The target is FlgN, a flagellar export chaperone from Faecalicatena; chaperones of this family escort flagellar parts to the export machinery. Every structure and every verdict on binding here comes from computation, not from a laboratory measurement.

Target sequence: MEHLIEFLKEYAAFFEEVERRQQEKLEILTRGELAGIEETILMQQALDKQIENIERRRMELFEREGCGTKSLREVTEDARGEQKAELEALYNRLDASIGNIKFLNQKCIKLAKAALAGMGIIPQEQTDGTSGYQQRKRYSGSILQTKI
Starting design sequence: DEILRIIRRIRRRFKKRLKRVKEIEEEIEEEESSSGDSDEKKARRKQIRLLLRFIVQTEVEQELLWKALLAFINGEDVEEIEEELERE

Co-folded model of the target and the binder:
């Protein structure tokens, strides 16, 4: 249990750093800086490998500790005393960080799609019933019909 | 285990969707080259390419990775999430 709690502190801190980078990514998109966008693509590829590595370490540790089929919530519910309190704090940190990462991701997708729609590359998919005046499309139907 | 399988599937989906982005890039270049190529056209094509690649990367991560990690943390079935995404 002590080894698992020490690892989960590293695990939570890792995703809190990912959360910080997601906030920075949103700011880069808001400013529309091309070099920044390219950098975020490259950094995310490196980050995906880091996520895979830390997840492999988590899986192996859970197996060694006899928790191989348990979620973090289940490990926390089964724990007692001071260790339970530490696990509850780590669970809450992870749930908050990963949930916010997901939320920030959704905002980034929306902004990037809005930029492409403004350039006439994809259709406007947002709500209708507004002023409703759509920008005319200049590219072929195959571009506009391609799902990305 | 299940999350690692999802991460590997993310890589395959990302590569597949990037092929479609490349097709879009080629169509844009073909259409624009018919009227000459300027620095403004090149810059616009680069912006489109980067935005398309960003969207594909971020959507694949959103649909599979972050949902799977939350499901692990909370005790939800990760394979069911993966199957739902495949249907869409």
């Amino acid at each position: 249990m002590e080894h698992l709690i020490e690892f989960l502190k590293e695990y939570a801190a890792f995703f809190e750093e990912v959360e910080r980078r997601q906030q920075e990514k949103l700011e880069i998109l808001t400013r529309g800086e091309l070099a920044g966008i390219e950098e975020t693509i490259l950094m995310q590829q490196a980050l995906d490998k880091q996520i895979e590595n830390i997840e492999r370490r988590r899986m192996e540790l859970f197996e060694r500790e006899g928790c191989g089929t348990k979620s973090l919530r289940e490990v926390t519910e089964d724990a007692r005393g001071e260790q339970k309190a530490e696990l509850e704090a780590l669970y809450n940190r992870l749930d908050a960080s990963i949930g916010n990462i997901k939320f920030l991701n959704q905002k980034c997708i929306k902004l990037a799609k809005a930029a492409l729609a403004g350039m006439g590359i994809i259709p406007q998919e947002q709500t209708d019933g507004t002023s409703g005046y759509q920008q005319r499309k200049r590219y072929s139907g195959s571009i506009l019909q391609t799902k990305i | 285990d299940e999350i690692l399988r999802i991460i590997r599937r993310i890589r395959r989906r990302f590569k597949k969707r990037l092929k479609r982005v490349k097709e879009i890039e080629e169509e844009i270049e073909e259409e624009e080259s018919s009227s000459g190529d300027s620095d403004e056209k090149k810059a616009r094509r680069k912006q489109i390419r980067l935005l398309l690649r960003f969207i594909v990367q971020t959507e694949v991560e959103q649909e599979l990775l972050w949902k799977a990690l939350l499901a692990f943390i909370n005790g939800e079935d990760v394979e069911e999430i993966e199957e739902e995404l495949e249907r869409e």

The starting design is an 88-residue minibinder: two long helices joined by a short loop. On helix 1, Leu4 packs on target Glu55, Arg56 and Met59, Arg11 forms a salt bridge with target Glu52, and Ile24 and Ile28 reach target Ile143 and Tyr139. Helix 2 makes more of the contacts. Its Leu51, Phe54 and Ile55 pack around target Ala112, Trp66 sits among target Phe15, Val18, Ile51 and Ile101, and Phe72 packs on target Arg58, Phe62, Ser71 and Leu72. Each candidate below changes the parent, meaning the best design so far, and replaces it only if it is predicted to bind better.

Problem: Candidate R53L+F72W changes two helix 2 residues, Arg53 near the middle and Phe72 near the far end. A charged chain becomes greasy, and one aromatic ring gives way to a larger one. How does it compare with the starting design?

Solution: It is expected to be a stronger binder, so both changes carry forward in a new parent. Trp72 keeps all of Phe72's packing, adds target Tyr11, and its side chain hydrogen-bonds to the backbone of target Lys70. Arg53 packs on target Ile41, which Leu53 hardly meets. Tryptophan's larger surface and polar NH plausibly contribute, but the changes come together, so neither can be given the credit.

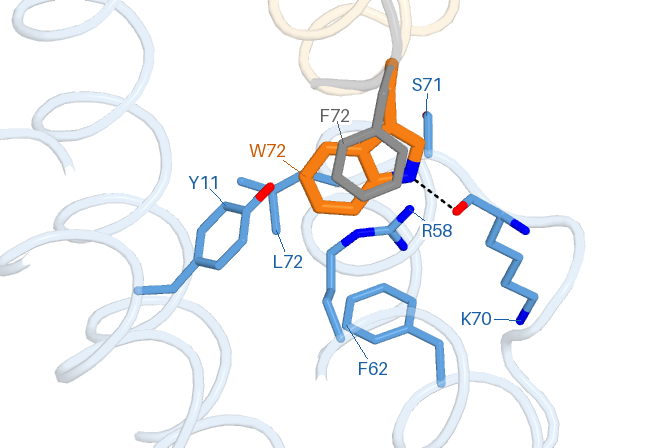
Close-up of F72W, with the old side chain in gray, the new one in orange and target Tyr11, Arg58, Phe62, Lys70, Ser71 and Leu72 in blue. These views use one predicted model apiece and draw its polar contacts as dashes; the discussion ignores those that don't recur across predictions.

Problem: Candidate I7V+R44T trims Ile7 on helix 1 and swaps Arg44, early in helix 2, for a small polar residue. What do the shorter side chains do?

Solution: The pair is computed to be unfavorable, and the parent stays. Ile7 packs on target Glu52, but Val7 has no steady contact. Arg44 hydrogen-bonds through its side chain to the backbone of target Met119, while Thr44 only grazes that residue. Losing Arg44 also removes a like charge near target Arg138, evidently without enough benefit. Shorter reach at both positions is the likely reason, though their shares can't be separated.

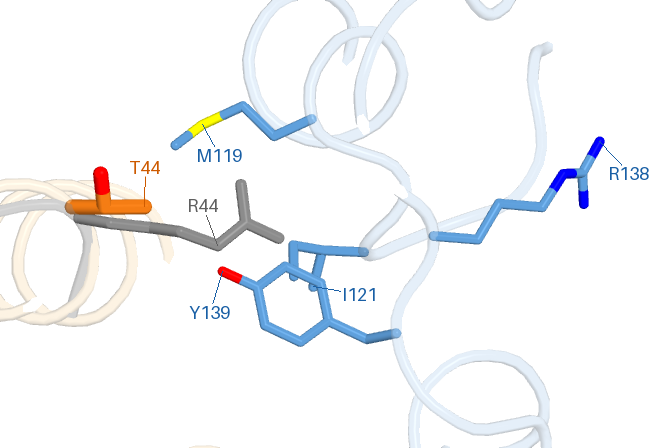
Close-up of R44T, with target Met119, Ile121, Arg138 and Tyr139.

Problem: Candidate D1V+N74Q makes the first residue greasy and lengthens Asn74, near the end of helix 2, by one carbon. Does either end of the interface notice?

Solution: The candidate is predicted to be tolerated, with no real change, and the parent is kept. Asp1 has only a marginal touch on target Met59, and Val1 does little more. Asn74 hydrogen-bonds to target Tyr91 and Asp95, and its backbone bonds to target Arg73; Gln74 keeps only the bond to Asp95. The bonds given up seem to be worth little here.

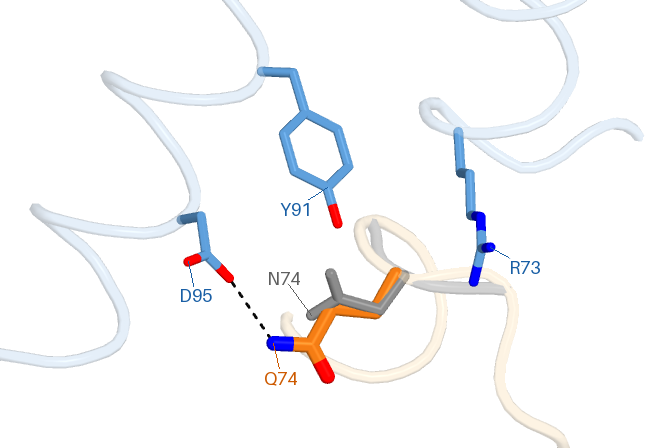
Close-up of N74Q, with target Arg73, Tyr91 and Asp95.

Problem: Candidate R17I+L50M replaces a charged residue on helix 1 with a greasy one, and a branched residue on helix 2 with a flexible one. Is the trade worthwhile?

Solution: It is computed to be neutral, so neither change is adopted. Arg17 packs on target Ile143 and Leu50 on target Leu34 and Glu38; both replacements lose these contacts. The binder also shifts on the target, letting Asp1 form a salt bridge with target Arg58 and Arg8 pack on target Glu52. Those gains may offset the losses.

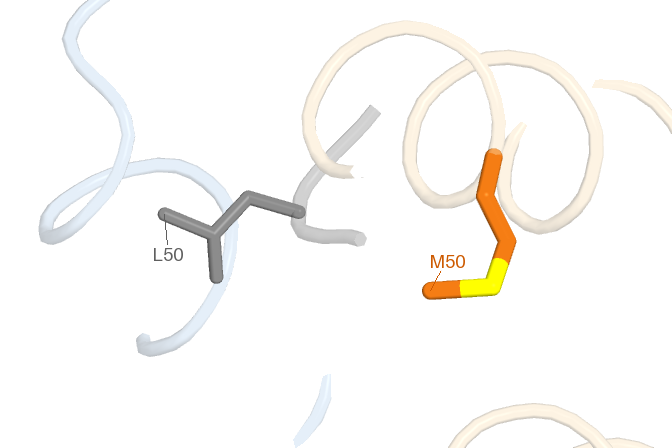
Close-up of L50M, with the old binder laid onto the new pose and no target residue near enough to be drawn.

Problem: Candidate F54M+L65W removes an aromatic ring from the middle of helix 2 and adds one further along. Does it matter where the ring sits?

Solution: This candidate is expected to be a weaker binder, and the parent remains. Phe54 packs on target Lys25, Leu29, Ile37, Ile41, Cys108 and Ala112, whereas Met54 keeps only Lys25 and Leu29. Trp65 packs on target Ile51, just as Leu65 does. A slim, flexible chain probably fills this greasy site less well than a ring, though L65W may share the blame.

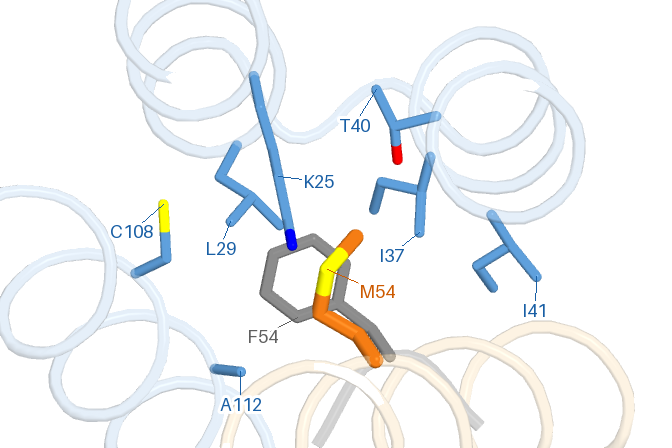
Close-up of F54M, with target Lys25, Leu29, Ile37, Thr40, Ile41, Cys108 and Ala112.

Problem: Candidate Q47V+L69Y makes Gln47 greasy and gives Leu69 a ring with a hydroxyl group, both on helix 2. Does the added polarity pay?

Solution: Little changes: the pair is predicted to be tolerated, and the parent holds its place. Tyr69 extends Leu69's packing on target Phe15 to Tyr11, Ile51 and Glu55, and its side chain hydrogen-bonds to the backbone of target Ile51. Val47 keeps Gln47's contacts with target Leu34 and Met119. Elsewhere, Phe54 loses target Ile41 and Ile55 loses target Leu116, which may cancel the gain.

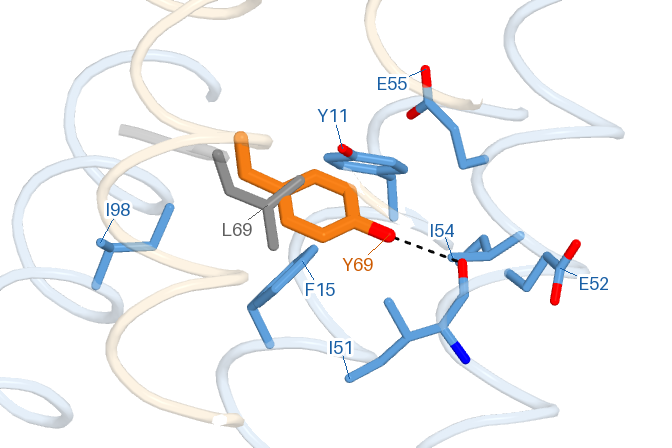
Close-up of L69Y, with target Tyr11, Phe15, Ile51, Glu52, Ile54, Glu55 and Ile98.

Problem: Candidate E61N+K67Q neutralizes two charged residues on helix 2, one acidic and one basic. What is their charge worth?

Solution: Not much in either direction, since the candidate is computed to be neutral and the parent is unchanged. Glu61 lies near target Asp48, a like charge, and Asn61 has no steady contact. Gln67 packs on target Lys102 as Lys67 does. Easing a repulsion might be expected to help, but Gln62 loses its contact with target Gln44, and the contacts don't settle the balance.

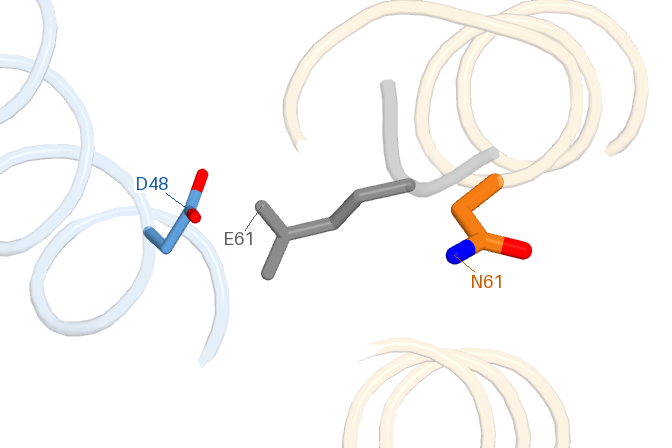
Close-up of E61N, with target Asp48.

Problem: Candidate K46R+Q47M keeps the positive charge at position 46 and puts a greasy chain at position 47, both early in helix 2. Is there anything to gain?

Solution: No clear gain appears; the candidate is predicted to be tolerated, and the parent goes on. Arg46 preserves both the packing on target Leu34 and the salt bridge with target Glu38, as expected when one positive charge replaces another. Met47 keeps target Leu34 and Met119 and adds Ile37, while Trp66 loses target Ile98.

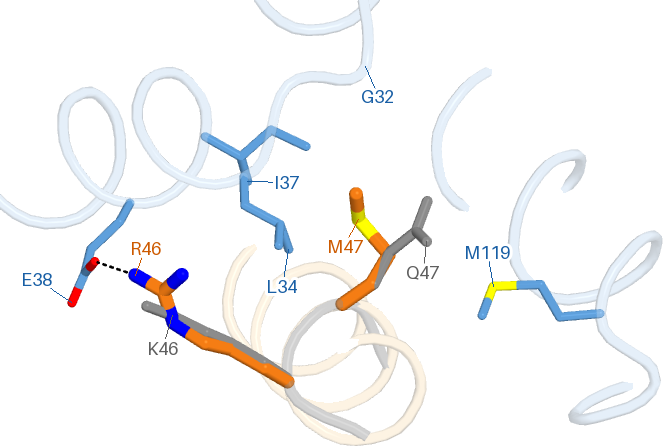
Close-up of Q47M and K46R, with target Gly32, Leu34, Ile37, Glu38 and Met119.

Problem: Candidate L53M+L70R alters two leucines on helix 2, one to a flexible greasy chain and one to a long, positively charged one. Does the new charge find a partner?

Solution: It does, yet the candidate is computed to be neutral and the parent stands. Arg70 keeps Leu70's packing on target Ile98 and adds a salt bridge with target Asp95 as well as a side-chain hydrogen bond to its backbone. Met53 packs on target Ile41, which Leu53 barely meets. The contacts alone would suggest a gain, so they don't explain this result.

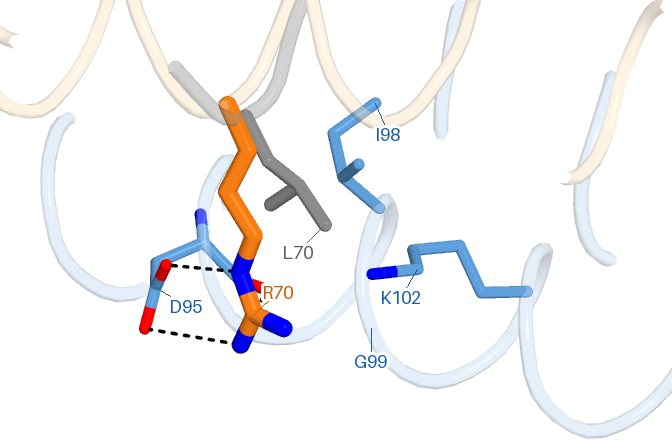
Close-up of L70R, with target Asp95, Ile98, Gly99 and Lys102.

Problem: Candidate R17Q+Q47W removes a charge from helix 1 and places a large aromatic ring early in helix 2. Is there room for the ring?

Solution: There is, but the candidate is predicted to be no better or worse than the parent, which is retained. Trp47 leaves target Met119 and packs on Gly32, Glu33, Leu34 and Ile37. Gln17 only brushes target Ile143, on which Arg17 packs. The swap of one neighbor for others may roughly balance.

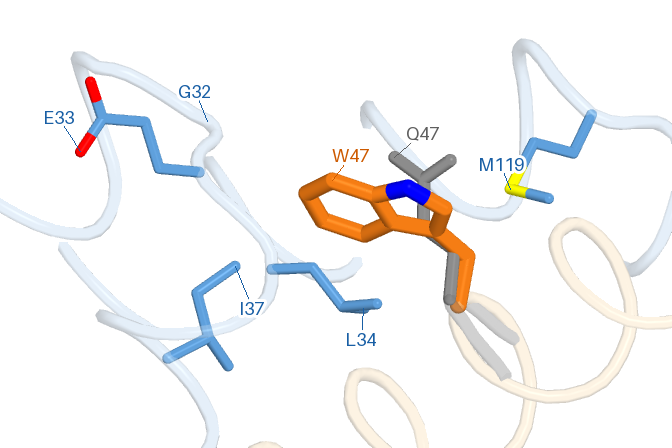
Close-up of Q47W, with target Gly32, Glu33, Leu34, Ile37 and Met119.

Problem: Candidate I3H+Q57S puts a polar ring in place of greasy Ile3 on helix 1 and shortens Gln57 at the center of helix 2. How much do these two positions matter together?

Solution: A great deal: the candidate is expected to be a much weaker binder, and the parent is untouched. Ile3 packs on target Glu55, and Gln57 packs on target Ile41 and Gln44 while its side chain hydrogen-bonds to the backbone of Ile41. Neither replacement has a steady contact. The binder shifts, and Lys46 loses its salt bridge with target Glu38. Serine is probably too short to replace glutamine here, but the pair doesn't reveal which change costs more.

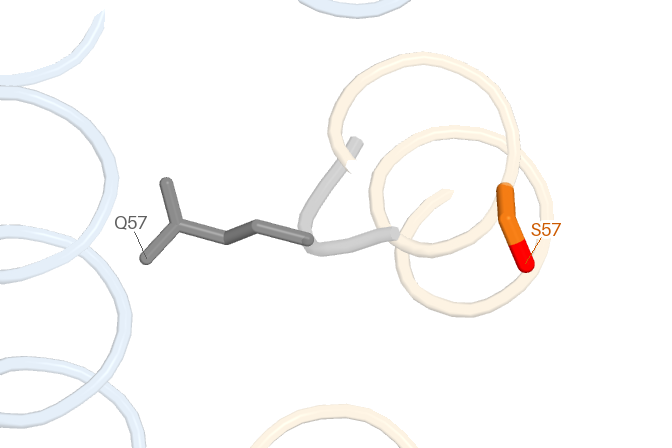
Close-up of Q57S, with the old binder laid onto the new pose and no target residue near enough to be drawn.

Problem: Candidate L4V+N74Y shortens a greasy residue on helix 1 and puts an aromatic ring near the end of helix 2. Does the ring make up for the trimming?

Solution: Apparently not, as the pair is predicted to be damaging and is set aside. Leu4 packs on target Glu55, Arg56 and Met59; Val4 holds none of them steadily. Tyr74 packs on target Tyr91 and Asp95 and keeps a hydrogen bond to Asp95. The smaller chain at position 4 is a likely cause, although N74Y is not cleared.

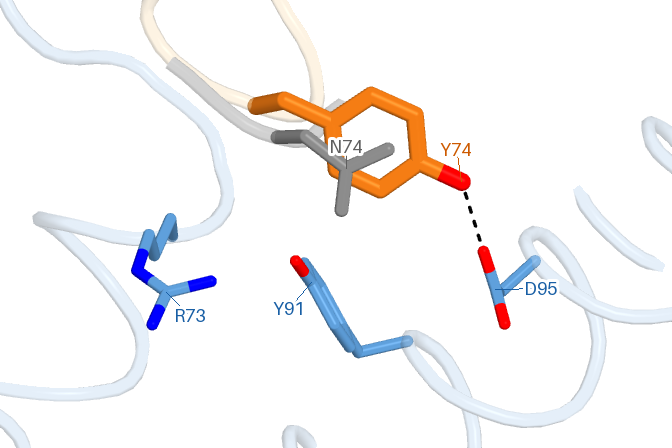
Close-up of N74Y, with target Arg73, Tyr91 and Asp95.

Problem: Candidate D1W+E88L works at the two ends of the chain, replacing an acidic residue with a greasy one at each. Can the ends add anything?

Solution: The candidate is computed to be neutral, so the parent continues. Trp1 packs on target Thr69, Lys70 and Ser71, where Asp1 offers only a faint touch on Met59. Position 88 has no steady contact before or after. Packing at a loose chain end may simply be worth little.

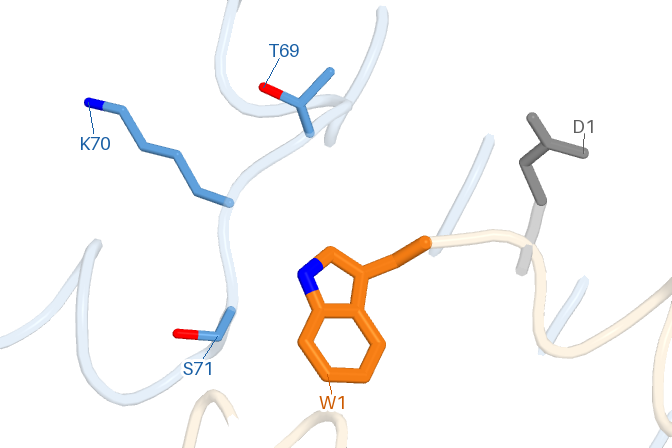
Close-up of D1W, with the old binder laid onto the new pose and target Thr69, Lys70 and Ser71.

Problem: Candidate L50N+Q57F makes one helix 2 position polar and another aromatic. Can position 57 do without its amide?

Solution: It seems so, because the candidate is predicted to be tolerated, though not adopted. Phe57 loses Gln57's hydrogen bond to the backbone of target Ile41 but packs on Ile41, Gln44 and Gln45. Asn50 exchanges target Leu34 for Ile41 and stays against Glu38. The ring's bulk plausibly makes up for the lost hydrogen bond.

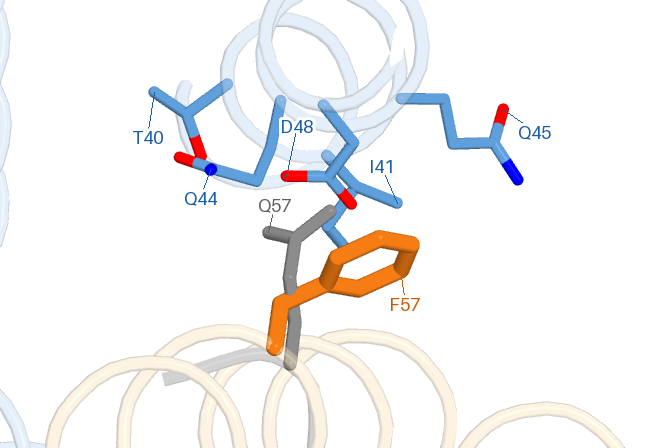
Close-up of Q57F, with target Thr40, Ile41, Gln44, Gln45 and Asp48.

Problem: Candidate L50V+N74H trims a greasy residue in helix 2 and puts a polar aromatic ring near its end. Where does that leave the binder?

Solution: It is computed to be favorable, so both changes join R53L and F72W in a new parent. Local contacts don't explain the gain: Val50 loses target Leu34 and Glu38, and His74 keeps only the hydrogen bond to target Asp95. The pose shifts, however, and on helix 1 Ile7 now packs on target Asp48 and Ile51, and Arg8 on Glu52. This closer fit of helix 1 may be the source, but neither change can be singled out.

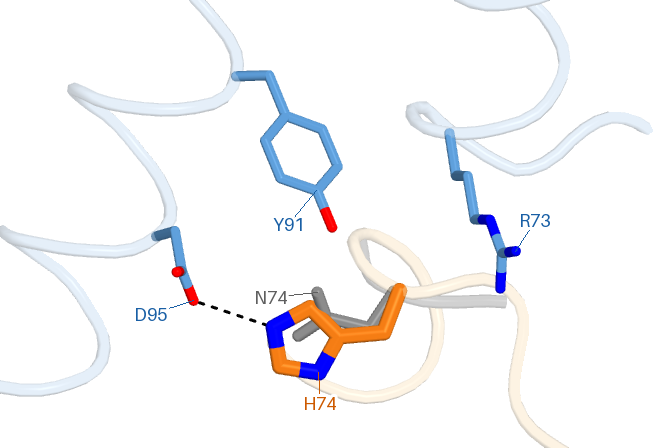
Close-up of N74H, with target Arg73, Tyr91 and Asp95.

Problem: Candidate S33D+E63D, built on the new parent, adds an acid at the end of helix 1 and shortens one on helix 2. Is the charge at position 63 enough by itself?

Solution: The candidate is expected to be a weaker binder, and the parent stays. Glu63 packs on target Lys102 and Gln106, with a salt bridge to the first and a hydrogen bond to the second. Asp63 has the same charge but barely touches either, probably because it is shorter. Position 33 has no steady contact in either design. The pose also shifts, costing Ile7 its packing on target Asp48 and Ile51.

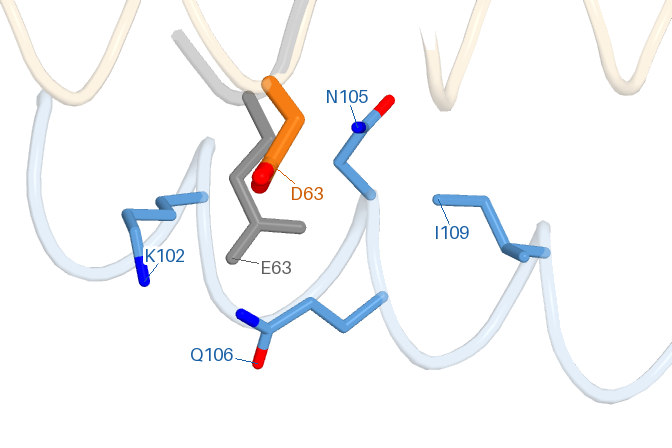
Close-up of E63D, with target Lys102, Asn105, Gln106 and Ile109.

Problem: Candidate R49K+E63I keeps a positive charge at position 49 and makes position 63 greasy, both on helix 2. Can packing stand in for charge?

Solution: Roughly, yes: the candidate is predicted to be tolerated, and the parent is retained. Ile63 gives up the salt bridge and hydrogen bond but packs on target Lys102, Asn105 and Gln106. Lys49 still packs on target Leu116 and Met119. Greasy contact along these side chains may offset the lost charge pairing.

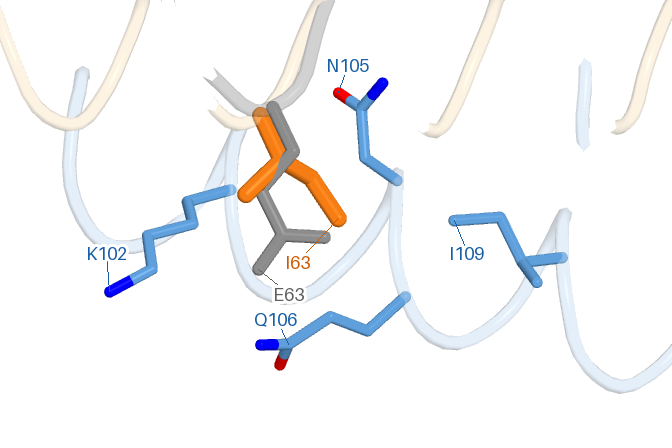
Close-up of E63I, with target Lys102, Asn105, Gln106 and Ile109.

The best design overall is therefore the parent carrying R53L+F72W+L50V+N74H. It is expected to be a far stronger binder than the starting design.

Final design sequence: DEILRIIRRIRRRFKKRLKRVKEIEEEIEEEESSSGDSDEKKARRKQIRVLLLFIVQTEVEQELLWKALLAWIHGEDVEEIEEELERE

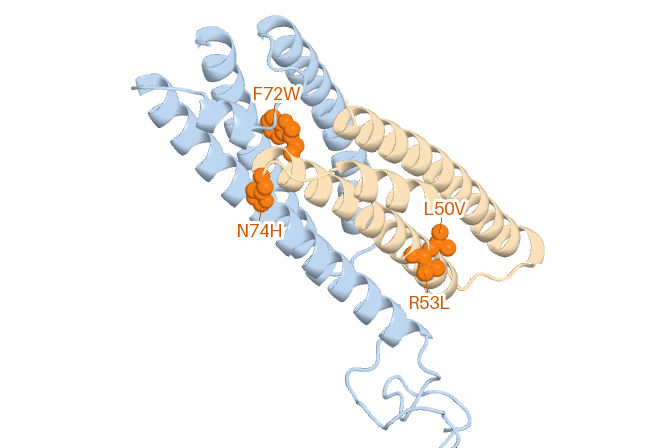
The whole final complex, with the target in pale blue, the binder in pale orange and the side chains that differ from the start as orange spheres.

What does this target want from a binder? The predictions favor a greasy, partly aromatic face on helix 2, supported by helix 1. In the final model, Trp66 sits among target Phe15, Val18, Ile51 and Ile101, and Leu51, Leu52 and Ile55 pack on greasy target residues nearby. None of these four was varied, so their importance is inferred from contacts alone. Position 72 suits a large aromatic with a polar group, and position 54 appears to prefer a ring to methionine, though each was changed alongside another residue.

On helix 1, the predictions favor keeping full-sized greasy chains at Ile3, Leu4 and Ile7, since each replacement there belongs to a weaker pair. Arg11, never varied, offers a positive charge to target Glu52. At position 63, a side chain long or bulky enough to pack on target Lys102 and Gln106 seems to matter more than charge alone. Position 57 accepts glutamine or phenylalanine, while serine appears in the most damaging pair; in the final pose, Gln57 itself has no listed contact.

Positions 1, 17 and 47 tolerate varied chemistry and offer little predicted gain. Position 74 accepts glutamine and, in the final design, histidine; tyrosine there remains in doubt. Above all, the predictions advise against shortening side chains that already hold the target, and against assuming that one more contact means stronger binding.